# Fitting a minibinder to a phasin domain

The surface our binder covers is mostly helical and largely hydrophobic, with tryptophan, methionine and valine side chains, a short loop and a few charged groups. It belongs to a phasin domain-containing protein from Desulfosarcina ovata. The binder, a helical protein of 79 residues, meets it through its first and fourth helices.

Here is the target: MEYSQMTKRVLDFQKMSFDNWYNAVTSLQNQAVSMMDTVLDQSRWLPDDGRKAIQRWIHLCEQEGGRFKTYVDDGFTGIEKYISESKTTAPTKTKTTE

And here is the starting binder: SEFMYAFILLRKIAEPASIVKEHTKDPKLKELLEKFIAAVEEDIDEAARYVEDYIEENDVSDDKEAFLNVLLLYLKMAQ

Backbone model:
Amino acid sequence: MEYSQMTKRVLDFQKMSFDNWYNAVTSLQNQAVSMMDTVLDQSRWLPDDGRKAIQRWIHLCEQEGGRFKTYVDDGFTGIEKYISESKTTAPTKTKTTE
Amino acid sequence: SEFMYAFILLRKIAEPASIVKEHTKDPKLKELLEKFIAAVEEDIDEAARYVEDYIEENDVSDDKEAFLNVLLLYLKMAQ
Repeated sequence: MEYSQMTKRVLDFQKMSFDNWYNAVTSLQNQAVSMMDTVLDQSRWLPDDGRKAIQRWIHLCEQEGGRFKTYVDDGFTGIEKYISESKTTAPTKTKTTE
Repeated sequence: SEFMYAFILLRKIAEPASIVKEHTKDPKLKELLEKFIAAVEEDIDEAARYVEDYIEENDVSDDKEAFLNVLLLYLKMAQ
């Protein structure tokens, strides 16, 4: 097995592991946000400014997860392109590349 | 990636507590939440004990207790 092929298999495994982890974490985050939203929607002890700040926090939690996944996906895509270009260009003419 | 998981999870626990701390008019709740936020990154069990002790030692309204129980559930989810 060439280094580039082994590297790609490790990368694919890491990407799959991240996707599985992200889906699990996102499900927990959605549950957590829903519980806090429900409890604070009924609260009379929290001033309006506090409730508005909680609503902004809920919105940011939803956006933050998406931005993080995009950042990681872009990282994996970049590494995959580099490996694919190296395999196509370099190994054919000389020897296996890193 | 474990670092980013921990970062996301800590924001789920600490941020709502911080928001409530900054906006509540109840000075005892504010003091509790200061202790909770300081503890949550270091010792989840200690953070939970602060909340549990507060509920036992104070006459907490149903609305506030519901919020505090959500914080306890967040800590359980973090484990």

Every structure, and every verdict on whether an edit helps, hurts or leaves binding alone, is computed rather than measured. Each step edits the working design, meaning the best so far, and is compared with it.

## 1. Positions 5 and 67

We begin with tyrosine 5 to isoleucine and phenylalanine 67 to isoleucine. The tyrosine rests against the target's Trp21, the phenylalanine against its Met36 and Trp45.

Predicted binding is far weaker, so we keep the starting design. No reliable complex emerges. Two broad rings have become compact, branched side chains that may fit poorly, though we cannot tell which edit matters more.

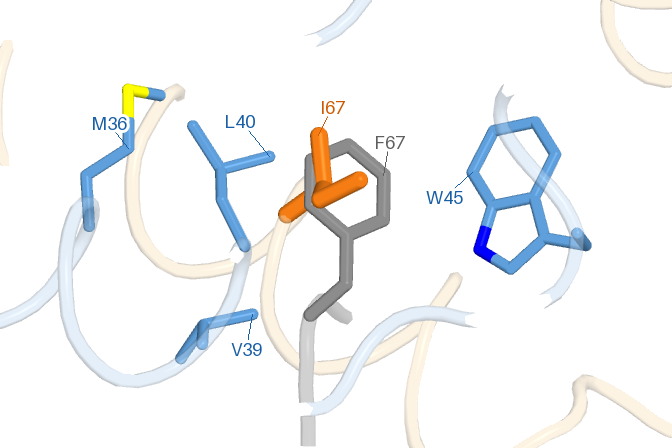
Phenylalanine 67 to isoleucine near the target's Met36 and Trp45, with the old side chain gray, the new one orange and target residues blue. The close-ups each come from a single predicted structure, whose polar contacts are dashed; only those that persist from model to model count as bonds in the text.

## 2. Positions 7 and 19

Next come phenylalanine 7 to tyrosine and isoleucine 19 to aspartate. The binder's Phe7 has no lasting contact with the target, while its Ile19 lies against the target's Ala53, Ile54 and Trp57.

The calculation strongly disfavors the pair, and we drop it. The binder's placement becomes uncertain. Burying a carboxylate in a nonpolar patch is costly, which makes the aspartate the likelier cause.

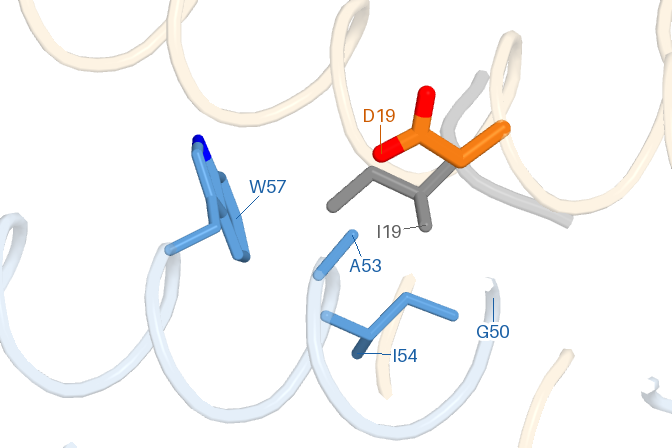
Isoleucine 19 to aspartate, beside the target's Ala53, Ile54 and Trp57.

## 3. Position 74

Now we take tyrosine 74 to methionine. The tyrosine touches the target's Ala32 and Met36 and hydrogen-bonds to the backbone of Ala32.

Predicted affinity is higher, and this becomes the working design. Methionine keeps only the Ala32 contact. Elsewhere, the binder's Glu15 gains a hydrogen bond to the target's Trp57, and its Val20 trades the target's Leu46 for Leu40. The local contacts don't explain the gain; perhaps this site prefers a side chain without a buried hydroxyl.

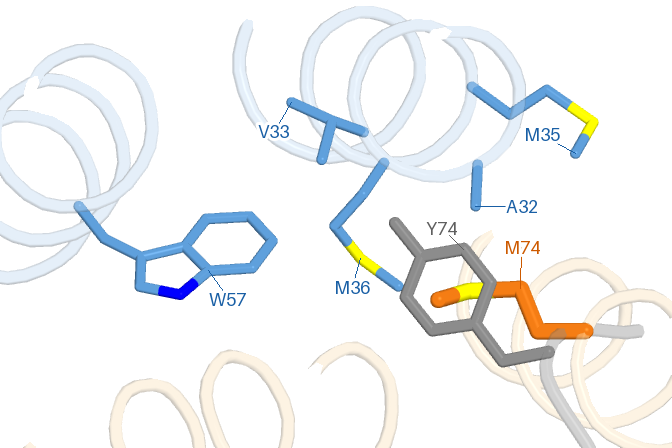
Tyrosine 74 to methionine, with the target's Ala32, Met36 and Trp57.

## 4. Positions 12 and 16

The edits here are lysine 12 to glutamine and proline 16 to leucine. Lys12 currently touches the target's Gln29 and Cys61 and forms a salt bridge with its Glu64. Pro16 sits against the target's Met36 and Trp57.

This variant is superior by the score, and both edits stay. Gln12 hydrogen-bonds to the target's Glu64 and, through its own backbone, to Trp57, while still touching Cys61. Leu16 meets the target's Ile54 and Trp57. Replacing a proline probably steadies the helix and frees a backbone amide for bonding, but the two edits share the credit.

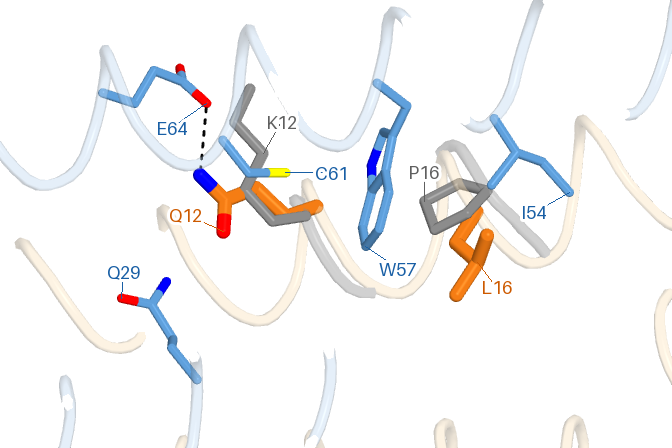
Lysine 12 to glutamine and proline 16 to leucine near the target's Ile54, Trp57, Cys61 and Glu64, with the old binder laid onto the new pose.

## 5. Positions 1 and 9

Consider serine 1 to glutamine with leucine 9 to isoleucine. The serine only grazes the target's Phe68, and the leucine its Gln29.

Predicted binding is essentially unchanged, so neither is kept. Gln1 reaches the target's Phe18 and Ile9 brushes its Val25, while the binder's Tyr5 loses a hydrogen bond to the target's Gln29. Both edited positions appear peripheral.

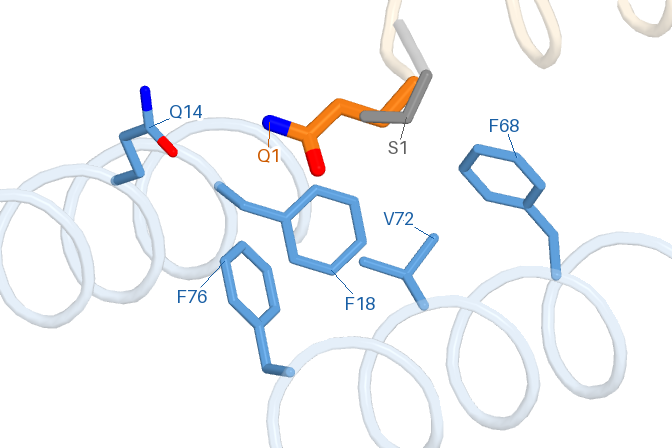
Serine 1 to glutamine, near the target's Phe18 and Phe68.

## 6. Positions 2 and 66

We try glutamate 2 to arginine and alanine 66 to lysine. Glu2 leans on the target's Trp21, and Ala66 hardly reaches its Met35 and Val39.

The pair is favored by the calculation and joins the working design. Arg2 keeps the Trp21 contact and adds a hydrogen bond to the target's Ser17. Lys66 stretches across the target's Met35, Thr38 and Val39, where its hydrocarbon stem plausibly covers surface that alanine leaves open. Either edit could be responsible.

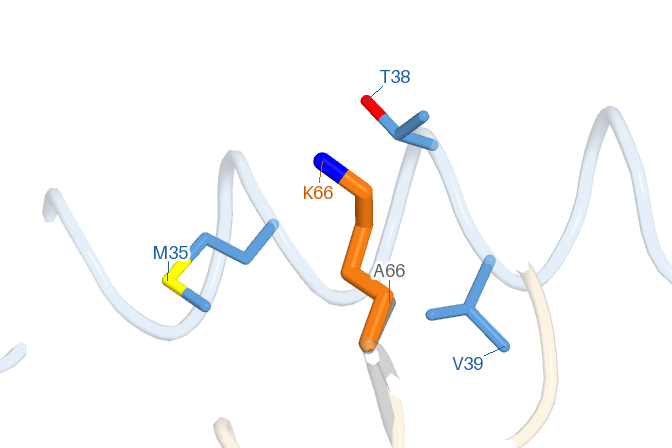
Alanine 66 to lysine, alongside the target's Met35, Thr38 and Val39.

## 7. Positions 8 and 77

This step combines isoleucine 8 to valine with methionine 77 to leucine. Ile8 contacts the target's Glu64, and Met77 its Leu28 and Gln29.

Predicted affinity is lower, and we set both aside. Val8 only just reaches Glu64. Leu77 keeps its neighbors and adds the target's Val25, but the binder's Lys66 slips off the target's Met35 and Val39. The shorter valine may pack less well, or the branched leucine may nudge the fourth helix.

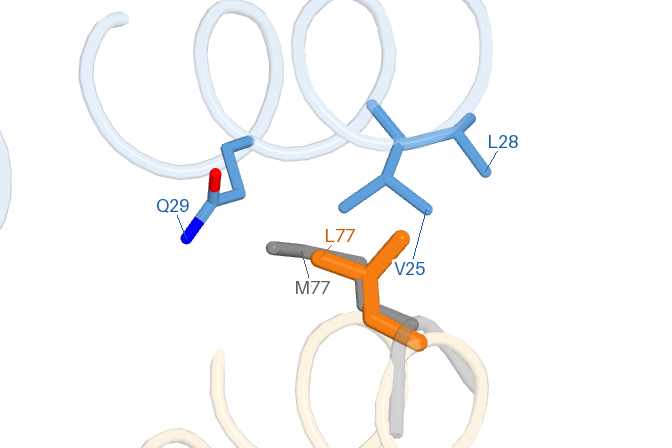
Methionine 77 to leucine, facing the target's Val25, Leu28 and Gln29.

## 8. Positions 2 and 64

Now for arginine 2 to glutamine and lysine 64 to glutamine. The arginine bonds to the target's Ser17 and touches Trp21; the lysine lies on the target's Trp45.

By the score it is about a tie, and the working design stands. Each glutamine keeps its tryptophan contact, though the Ser17 bond disappears. Neither that bond nor the two positive charges seem essential.

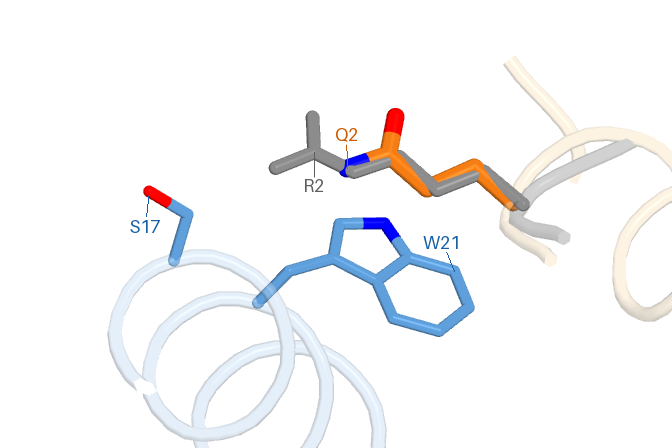
Arginine 2 to glutamine, next to the target's Ser17 and Trp21.

## 9. Positions 23 and 74

Here we make histidine 23 to phenylalanine and methionine 74 to tryptophan. His23 covers the target's Pro47, Asp49 and Gly50, and Met74 by now rests on the target's Trp57.

Predicted binding is stronger, and we carry both forward. Phe23 covers the same residues with a less polar ring. Trp74 spans the target's Gln29, Ala32, Trp57 and Cys61, linking two helical stretches. That broad contact is an appealing explanation, although neither edit is tested alone.

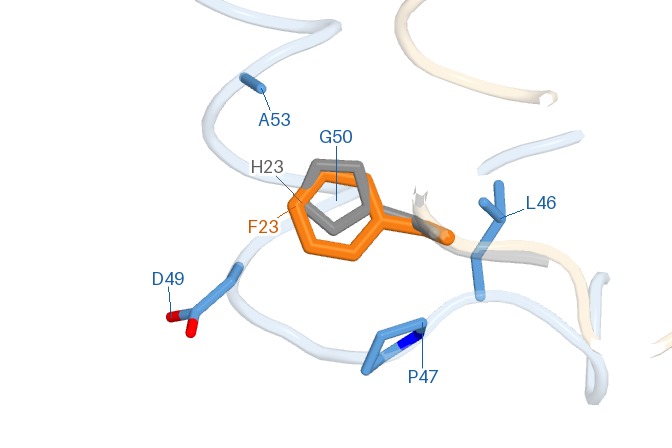
Histidine 23 to phenylalanine, over the target's Pro47, Asp49 and Gly50.

## 10. Positions 5 and 16

We turn to tyrosine 5 to phenylalanine and leucine 16 to lysine. Tyr5 sits among the target's Trp21, Gly65 and Phe68, and Leu16 against its Ile54 and Trp57.

Predicted affinity is much lower, and the pair is discarded. There is no dependable structure to inspect. A charge forced against those nonpolar neighbors is the natural suspect. Still, both variants lacking Tyr5 have fared badly, so its hydroxyl may matter too.

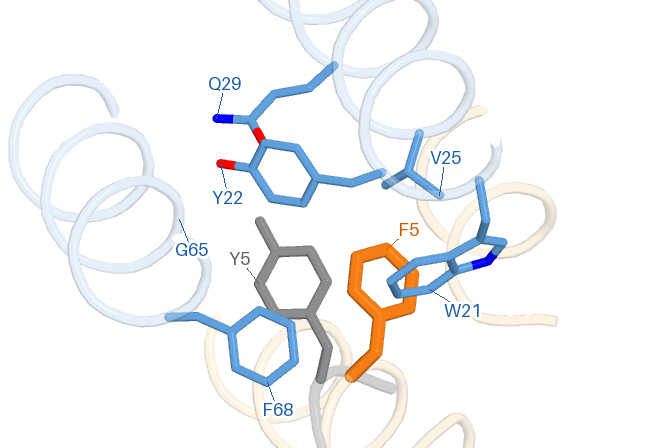
Tyrosine 5 to phenylalanine near the target's Trp21, Gly65 and Phe68, with the variant laid onto the earlier design's pose.

## 11. Positions 63 and 67

Take aspartate 63 to methionine together with phenylalanine 67 to leucine. Asp63 touches the target's Ser43 and hydrogen-bonds to its Trp45. Phe67 nestles among the target's Met36, Val39 and Trp45.

The calculation has no real preference, so we leave the working design alone. Met63 moves to the target's Thr38 and Gln42, and Leu67 retains the ring's partners. Position 67 apparently need not be aromatic.

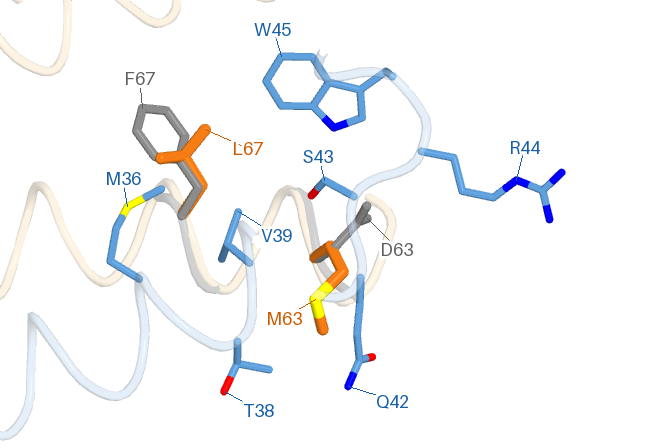
Aspartate 63 to methionine and phenylalanine 67 to leucine, with the target's Met36, Val39, Gln42 and Trp45.

## 12. Position 67

The edit is phenylalanine 67 to asparagine, at that same contact with the target's Met36, Val39 and Trp45.

The variant is far inferior by the score, and Phe67 stays. The complex can no longer be modelled with confidence, and this time a single edit is responsible. Asparagine resembles leucine in shape but is polar, so the pocket probably needs a nonpolar occupant. The isoleucine result in step 1 could reflect its different branching or the accompanying loss of Tyr5.

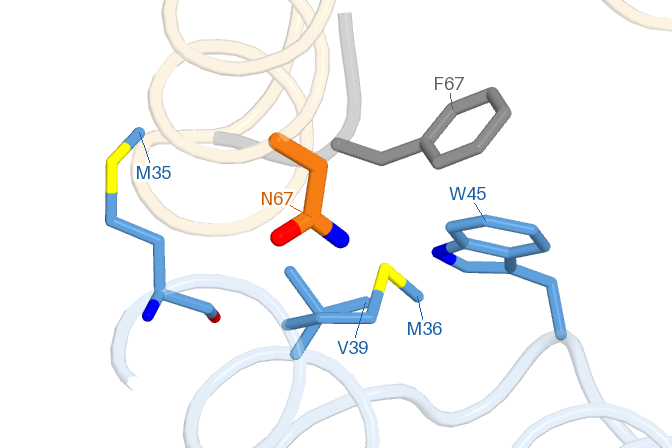
Phenylalanine 67 to asparagine near the target's Met36, Val39 and Trp45, with the variant laid onto the earlier design's pose.

## 13. Position 66

Next is lysine 66 to arginine, where the lysine lies across the target's Met35, Thr38 and Val39.

Predicted affinity holds about level, and we retain lysine. Arginine touches the same residues, presumably because both offer a long stem whose charged tip can reach water.

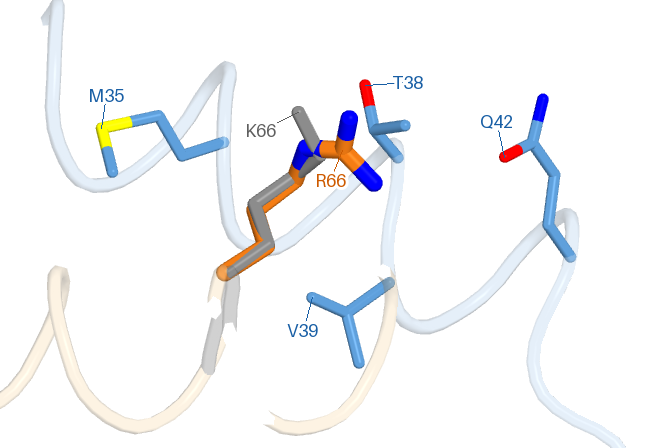
Lysine 66 to arginine, beside the target's Met35, Thr38 and Val39.

## 14. Positions 13 and 23

We pair isoleucine 13 to arginine with phenylalanine 23 to tryptophan. Ile13 touches the target's Trp57, and Phe23 its Pro47, Asp49 and Gly50.

These edits are heavily disfavored by the calculation and are not kept. Trp23 holds the same partners, but Arg13 finds no stable one. The binder's Gln12 loses its bond to the target's Trp57, and its Trp74 loses the target's Cys61. The arginine may disrupt this central packing, or the larger ring may displace the first helix.

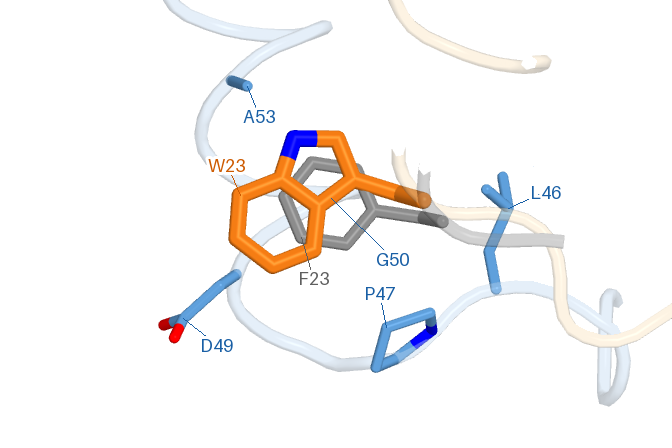
Phenylalanine 23 to tryptophan, by the target's Pro47, Asp49 and Gly50.

## 15. Positions 15 and 63

Now we try glutamate 15 to valine and aspartate 63 to serine. Glu15 skims the target's Trp57, while Asp63 meets its Ser43 and bonds to its Trp45.

Little changes in predicted binding, so the working design remains. Ser63 preserves the Trp45 bond. Val15 settles against Trp57, but the binder's Ile13 and Trp74 lose touch with that residue, so gains and losses may cancel.

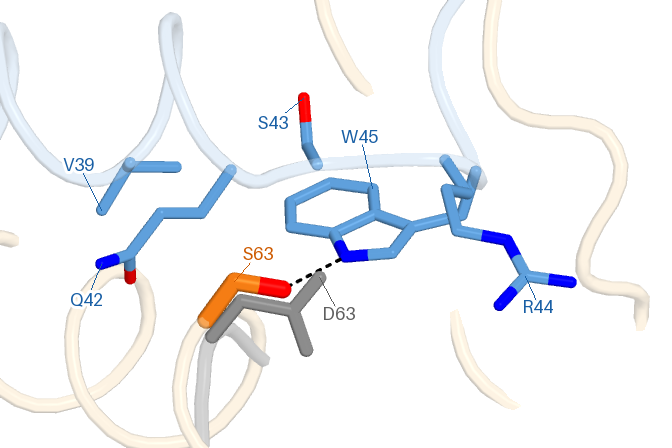
Aspartate 63 to serine, near the target's Gln42, Ser43 and Trp45.

## 16. Positions 15 and 73

This step makes glutamate 15 to phenylalanine and leucine 73 to alanine. Glu15 is at the fringe of the target's Trp57, and Leu73 fits against its Leu28, Gln31 and Ala32.

Predicted binding is much weaker, and we keep neither. Phe15 does contact Trp57, but Ala73 scarcely reaches even Ala32. Lost packing at position 73 is the likelier explanation, though a poor fit of the new ring cannot be excluded.

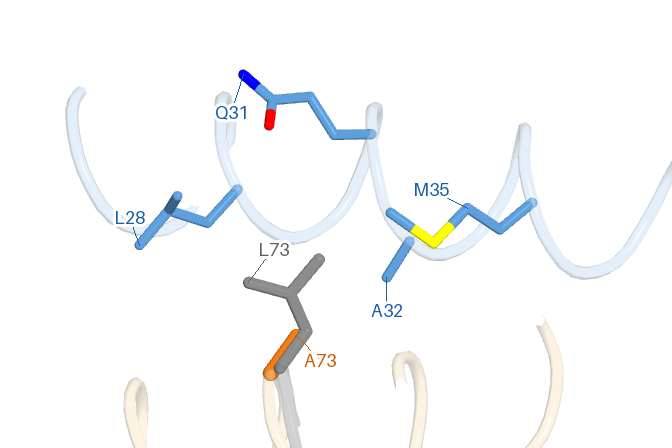
Leucine 73 to alanine, opposite the target's Leu28, Gln31 and Ala32.

## What this target wants

The best design overall comes from step 9. It differs from the start by Arg2, Gln12, Leu16, Phe23, Lys66 and Trp74, and it is far superior by the score, with a confidently predicted interface.

Its sequence is: SRFMYAFILLRQIAELASIVKEFTKDPKLKELLEKFIAAVEEDIDEAARYVEDYIEENDVSDDKEKFLNVLLLWLKMAQ

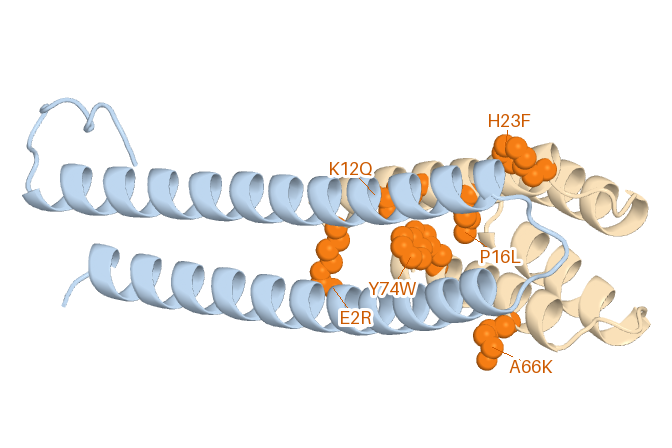
The final complex, with the target pale blue, the binder pale orange and the side chains that differ from the start as orange spheres.

The predictions favor a nonpolar core around the target's two tryptophans, Trp57 and Trp45. Against Trp57, the binder places Ile13, Leu16, Ile19 and the broad ring of Trp74, with Gln12 supplying hydrogen bonds. Beside Trp45, position 67 takes phenylalanine or leucine. The binder's Val70, Leu73 and Met77 continue the packing along the target's helix from Met36 to Val25, while its Tyr5 and Phe23 lay rings on the two flanks.

At the rim, the calculation accepts lysine or arginine at binder position 66 and tolerates the alternatives tried at 1, 2, 9, 63 and 64. The clearest thing to avoid is a polar side chain at 67. The paired edits also argue, less directly, against charges at 13, 16 and 19, against replacing Tyr5, and against shrinking Leu73.